# Nanobody substitutions at the surface of a colicin D immunity domain

The target was a bacterial colicin D immunity protein domain-containing protein.

Target sequence: MTKREQLYYLLEAFKRGEYDIPTFCEAYQDVFYPDIPYDELTHSELAVFDALGEVVARFSPHEDDFKACPGFYRTAKEIEAAIQKASSDLSKQS

Starting nanobody, numbered sequentially along the chain: DVQLQESGGGLVQAGGSLRLSCAASGSSIILYYVGWWRQAPGKEREFVARIFGLGRGRLADSVKGRFTISIDSAENTLALQMNRLKPEDTAVYYCFAGRGGRYWGQGTQVTVSS

In silico complex, binder last:
């Protein structure tokens, strides 16, 4: 699978319920960082995947993280919303 | 835009320690997903460690308990402390930063003799 195909696969697998939030976040970061060839993605696709990457990288299941660094970490609900937004944004680019 | 300069590589005996440093210029390193990847001769580049801003660092299973990743925001540097080095850690180590673009350092050689 190309890196592009792996990113789309992760979004679809999450929608099918094959990944929980922590597992999705790990898998996404391992695919998206460091090695996305710019030639595989359009500018619009890259913008969506970059935006999702910033949210995913800030995911924490730990209440203490939110207390220690207000406004930095993201909840599971915020990750889910970001995944839904990314999927919606990508479908509109066809 | 960020430029990355690695340092601290070298030759060390098994069981020894090295500290790699990655100096960032042009932008604040805490705004980036940053980390270290390594490549041994004839092998694919592999993940070693990553960290984002104020977040927790993540380490590859093969280096957990031996390596530590950290950011020094005052010096605008990413560091990798490598303890209890093994010959299997021998590789070129690359600093990476990602946000909109992808930025790689030039690599620094780490050689661990038995």

All structures and binding outcomes here were predicted, not measured.

## The CDR loops against the target's helices

For Y33I with F52Y, the predicted binding verdict was favorable relative to the starting nanobody. In CDR1, binder Y33 had rested against target Q29 and Y33; isoleucine kept the tyrosine contact and exchanged Q29 for A57. In CDR2, binder Y52 retained the phenylalanine's contacts with target A57 and R58 and also reached E54. A closer nonpolar fit around target A57 may have helped, though neither substitution was tested alone. This variant became the incumbent, the best design so far and the basis for the next.

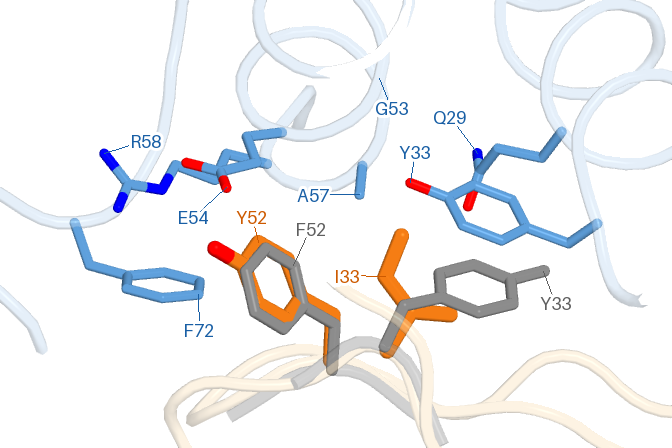
Binder F52Y and Y33I, old side chains gray and new ones orange, beside target Q29, Y33, E54, A57 and R58 in blue. Only one of the repeated predictions is pictured each time, with dashes for its possible hydrogen bonds; the text follows the consensus of the predictions, so the two can differ.

The R99F and G100D variant's predicted grip on the target was far looser than the incumbent's. In CDR3, binder R99 had formed a salt bridge with target E54, while G100 grazed target Y38 and D50. The variant could not be placed reliably. Removing a positive charge and adding a negative one beside these acidic residues plausibly worked against it.

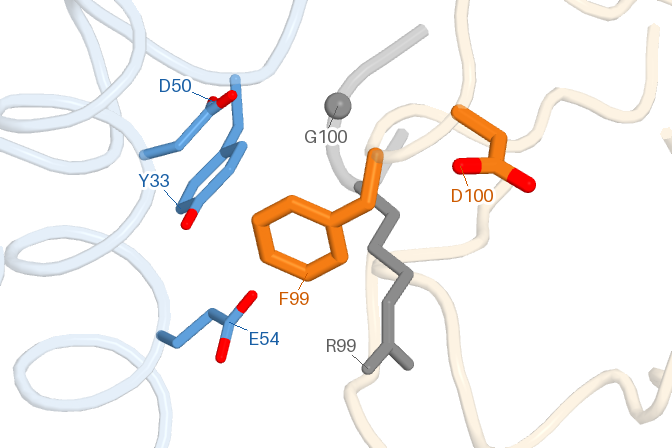
Binder R99F and G100D with target Y33, D50 and E54.

When I33Y and G53F were introduced, binding was predicted to weaken sharply. Binder I33 had sat against target Y33 and A57, and binder G53 had only brushed target F72. No dependable complex emerged. Tyrosine at position 33 had been accommodated in the starting design, and the old contacts did not explain so large a loss.

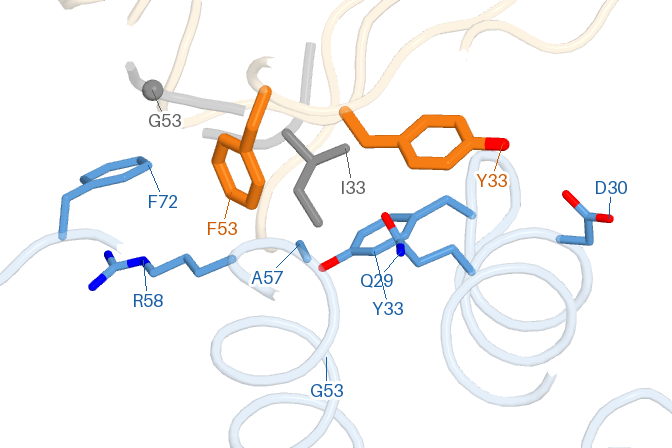
Binder I33Y and G53F among target Q29, Y33, A57, R58 and F72.

## The target's Y33–P34 loop and acidic patches

For F96L with R102Y, the computed call was much worse. Binder F96 had lain against target Y33 and P34. Binder R102 had contacted those residues and I36, and hydrogen-bonded to the backbone of target F32 and P34. The variant's position was uncertain, but leucine lacks a flat ring to lay against proline, and tyrosine cannot reproduce arginine's spread of hydrogen-bond donors. Either loss could have mattered.

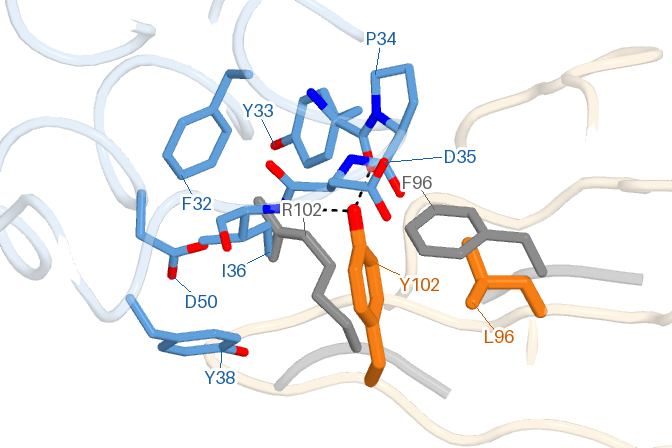
Binder R102Y and F96L near target F32, Y33, P34, D35 and I36.

On R58K with G100N, predicted binding went down steeply. Binder R58 had leaned on target E26 and formed a salt bridge with it, while binder G100 lay at the edge of target Y38 and D50. There was no trustworthy model of the new contacts. Lysine preserves the charge with less reach and a different hydrogen-bonding geometry, but its effect could not be separated from the asparagine's.

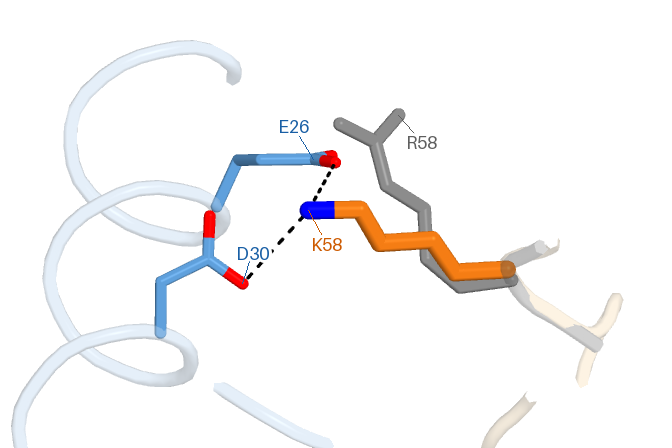
Binder R58K beside target E26 and D30.

For G53W with G100L, the modelled verdict was favorable. Both glycines had made only glancing contact. Binder W53 now rested on target F72, and L100 lay against target L46 and D50, with a backbone hydrogen bond to D50. The added side chains probably covered exposed nonpolar surface.

Neighbors also adjusted. Binder Y52 gained a hydrogen bond to target E54, and R99 moved its salt bridge to target D50 while lying against E54. Binder R102 lost its contacts with target F32 and Y33. Both substitutions were carried forward.

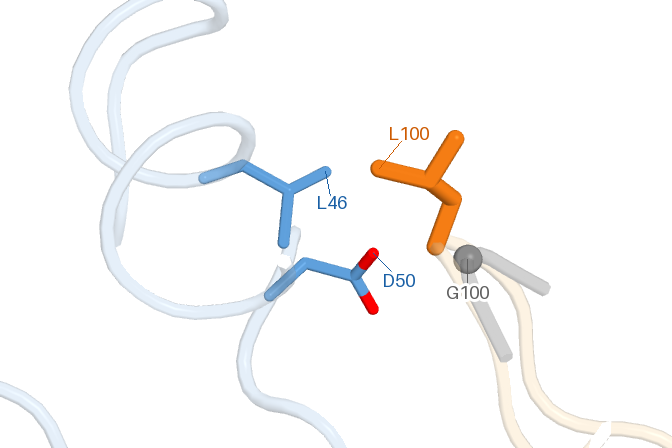
Binder G100L with target L46 and D50.

The L54M and L100Y variant's computed hold was far looser than the new incumbent's. Binder L54 had nestled against target C69 and F72, with a backbone hydrogen bond to Y73, and L100 had covered target L46 and D50. No reliable arrangement was found. Branched leucine may have fitted one or both sites better than a flexible methionine or a broad tyrosine ring.

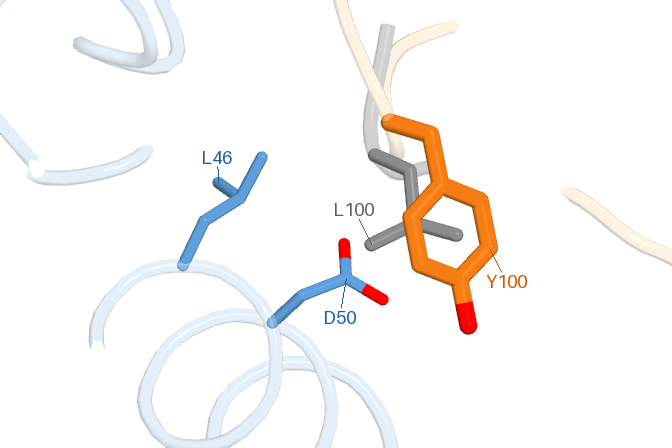
Binder L100Y, laid onto the earlier design's pose, near target L46 and D50.

## The target's C69–Y73 loop and the CDR3 contacts

With G55W and R102N introduced, binding was expected to weaken greatly. Binder G55 had skimmed target F72 and Y73, while R102 now ran along target D35, I36 and Y38. The prediction did not settle on a binding mode. Tryptophan might have crowded CDR2, and the short, neutral asparagine might have been unable to span the surface that arginine covered.

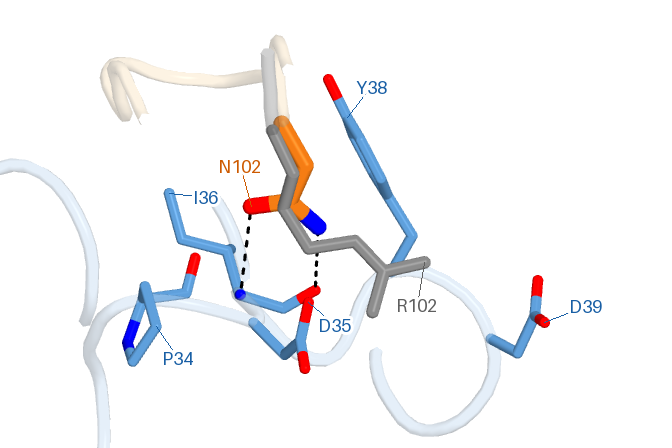
Binder R102N alongside target P34, D35, I36, Y38 and D39.

For Y52F with R99A, the predicted call was far worse. Binder Y52 had hydrogen-bonded to target E54 while fitting against E54, A57, R58 and F72. Binder R99 had stretched across target D50 and E54, pairing its charge with D50. The variant could not be positioned with confidence. It lacked both the hydroxyl and the positive charge, suggesting that polar contacts with this acidic helix mattered.

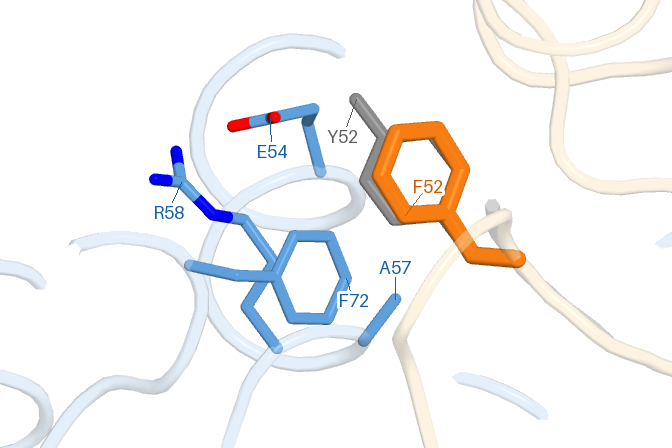
Binder Y52F, superimposed on the earlier design's pose, with target E54, A57, R58 and F72.

On I30S with L54P, predicted binding went up. Binder position 30 had no consistent target contact before or after. Binder P54 kept leucine's contacts with target C69 and F72 but lacked its backbone hydrogen bond to Y73. Binder W53 also eased away from target F72, and framework W104 from target P34. The contacts therefore did not explain the gain; proline may have stiffened CDR2 in a useful shape. Both substitutions entered the incumbent.

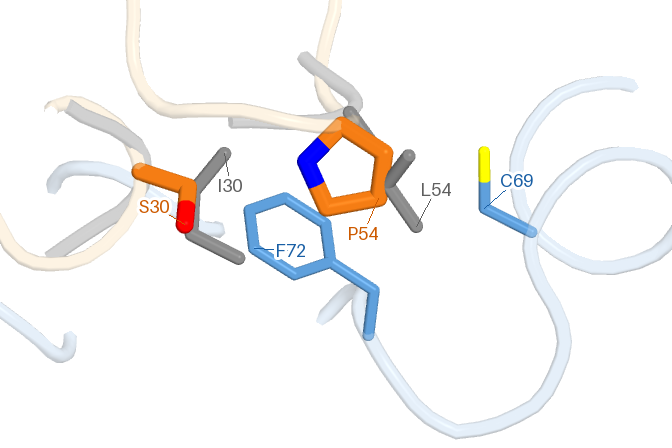
Binder L54P and I30S, shown with target C69 and F72.

For S28T with G55N, the computed verdict was strongly unfavorable. Neither residue at binder position 28 engaged the target steadily. Where binder G55 had just reached target F72 and Y73, N55 hydrogen-bonded to the backbone of target A57 and used its own backbone to bond to Y73. Binder R99 also gained a salt bridge with target E54.

However, binder Y52 lost its close fit against target E54, and binder R56 and L100 lost their backbone hydrogen bonds to target Y73 and D50, respectively. Those losses may have outweighed the gains.

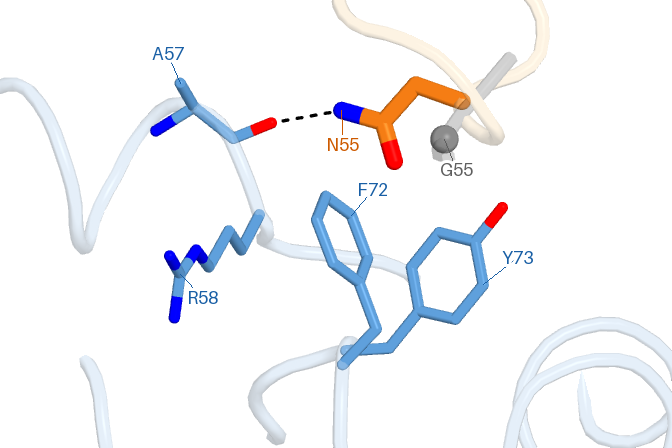
Binder G55N among target A57, R58, F72 and Y73.

The P54T and G98N variant's modelled grip was much looser. Binder P54 had rested on target C69 and F72, and G98 had lightly touched target Y33 and I36. The new contacts could not be established. Proline restricts a backbone and glycine permits unusual turns, so either replacement could have altered the shape of its loop.

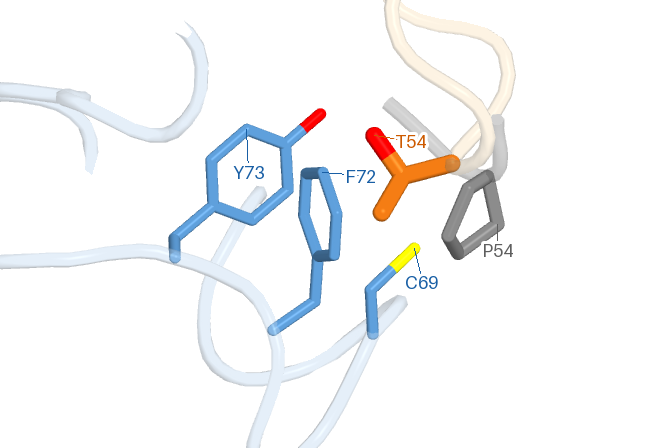
Binder P54T, overlaid on the earlier design's pose, beside target C69, F72 and Y73.

## The surface around target A57 and its charged borders

When I33M and R58K were introduced, predicted binding weakened substantially. Binder M33 still met target Y33 but lost isoleucine's contact with target A57. Binder K58 preserved the arginine's contact and salt bridge with target E26. Elsewhere, binder W104 returned to target P34, but R99 disengaged from target D50 and E54. The losses along that helix offered a likelier explanation than any change at E26, although neither substitution could be singled out.

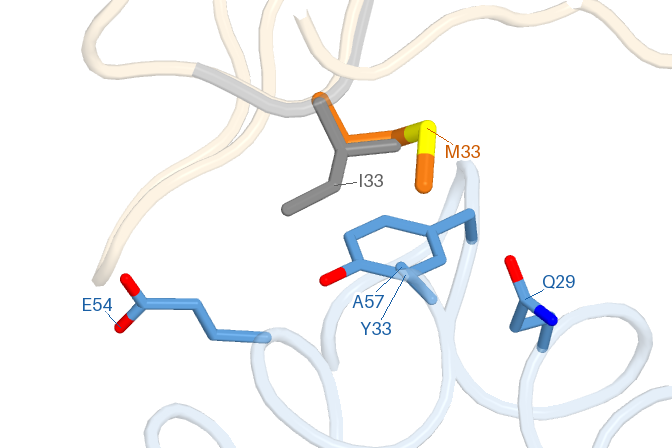
Binder I33M with target Q29, Y33, E54 and A57.

For W53G with G55N, the predicted call was better. Binder W53 had by now only brushed target F72, so the restored glycine, which made no lasting contact, gave up little. Binder N55 replaced glycine's faint contacts with a hydrogen bond to the backbone of target A57 and a close fit against Y73.

Binder P54 gained a backbone hydrogen bond to target Y73 as R56 lost its own. Binder R56 and L100 settled against target H62 and L46, respectively, while target D35 lost its salt bridge with binder R102 and its contact with W104. Since G55N had fared badly alongside S28T with W53 present, its value apparently depended on its surroundings. Both substitutions were kept.

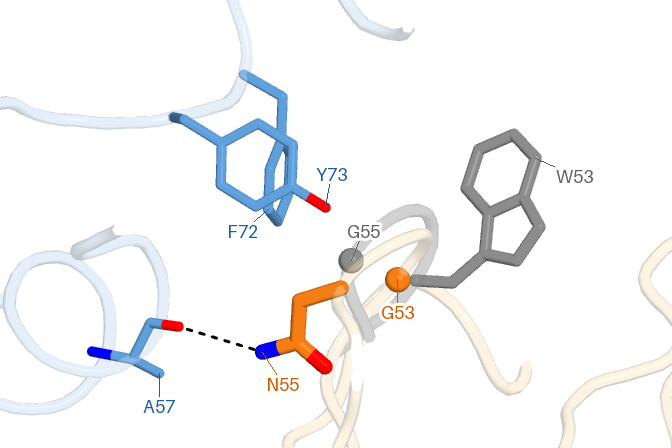
Binder G55N and W53G near target A57, F72 and Y73.

On R56S with R102G, computed binding went down markedly. Binder R56 had lain against target H62 and D65, forming a salt bridge with D65; serine made no sustained contact. Binder R102 had followed target D35, I36 and Y38 and hydrogen-bonded to the I36 backbone; glycine scarcely reached I36 and Y38. Binder R99 and L100 also lost their close fit against target D50 and L46. The arginines' reach and charge probably helped secure these edges.

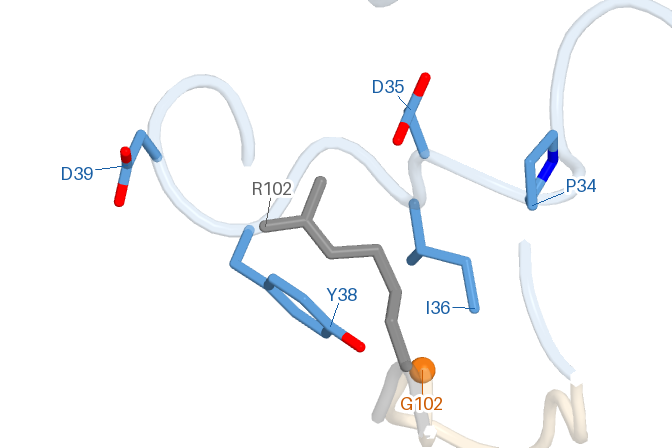
Binder R102G beside target P34, D35, I36, Y38 and D39.

For N55Y with L100P, the predicted verdict was heavily unfavorable. Binder Y55 lay against target F72 and Y73 but lacked asparagine's hydrogen bond to A57. Binder P100 lost leucine's contacts with target L46 and D50, including the backbone hydrogen bond, consistent with proline having no amide hydrogen. Binder R99 shifted its salt bridge from target D50 to E54, and R50 lost its bridge to target E26. The added aromatic contact apparently did not compensate.

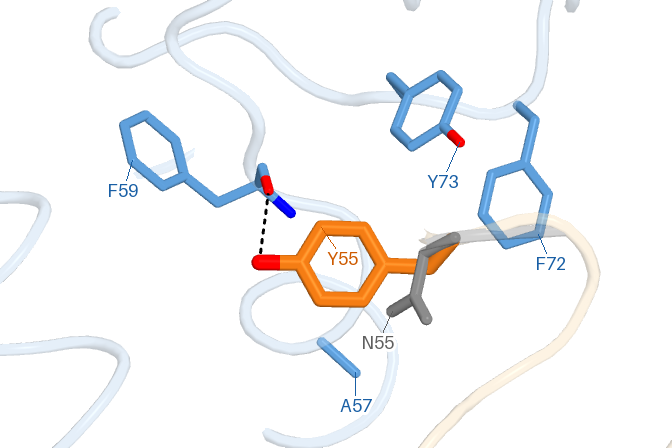
Binder N55Y among target A57, F59, F72 and Y73.

The I33V and Y52S variant's expected grip was far looser. Binder I33 had touched target Y33 and A57, while Y52 had spanned target E54, A57, R58 and F72 and hydrogen-bonded to E54. No convincing complex was obtained. Shrinking both side chains probably left the surface around target A57 poorly covered, and serine's hydroxyl has much less reach than tyrosine's.

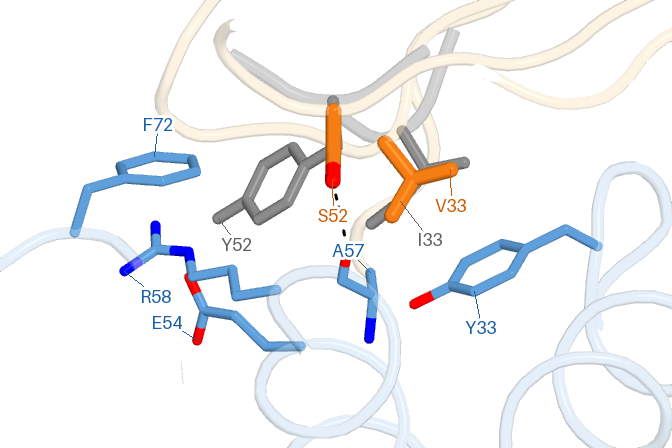
Binder Y52S and I33V with target Y33, E54, A57, R58 and F72.

With G98Q and R99K introduced, binding was predicted to weaken severely. Binder G98 had grazed target Y33 and I36, and R99 had lain along target D50 and E54 with a salt bridge to D50. The variant's placement remained unresolved. Glutamine may have crowded the loop, or lysine may have been a poor substitute for arginine's flat charged group.

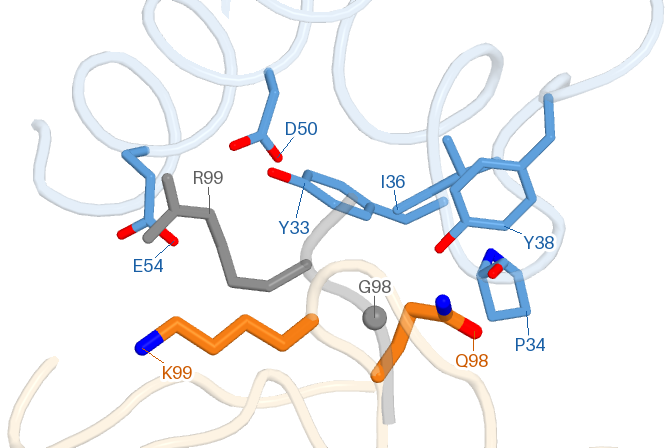
Binder R99K and G98Q near target Y33, I36, D50 and E54.

## The whole interface

The best design was the incumbent produced by W53G with G55N. It carried I30S, Y33I, F52Y, L54P, G55N and G100L, with position 53 back at its original glycine. It was predicted to bind far better than the starting nanobody, and its interface was modelled with confidence.

Final sequence: DVQLQESGGGLVQAGGSLRLSCAASGSSISLYIVGWWRQAPGKEREFVARIYGPNRGRLADSVKGRFTISIDSAENTLALQMNRLKPEDTAVYYCFAGRLGRYWGQGTQVTVSS

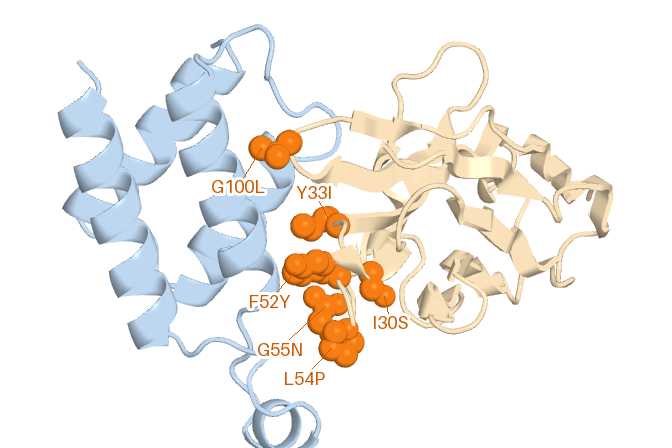
The final complex, with the target pale blue, the binder pale orange and side chains that differ from the start as orange spheres.

The predictions favored fitted nonpolar contacts bordered by arginines. Around target A57, they preferred a branched aliphatic residue, binder I33, and an aromatic one, Y52, able to hydrogen-bond to target E54. Compact P54 suited target C69 and F72, N55 reached the target backbone with glycine at binder position 53, and L100 covered target L46. The binder's aromatic W37, F96 and W104 gathered around target P34.

For the target's acidic patches, the favored design placed binder R50 and R58 at E26 and D30, R56 at D65, R99 at D50 and framework R45 at D35. Binder R102 followed the target's D35–Y38 loop.

The predictions disfavored variants that replaced binder R56, R58, R99 or R102, trimmed Y52 or F96, enlarged G98, or put an acidic, polar, aromatic or proline residue at position 100. Because substitutions came in pairs, these preferences were inferences about combinations, and a new local contact did not reliably help when established contacts elsewhere were lost.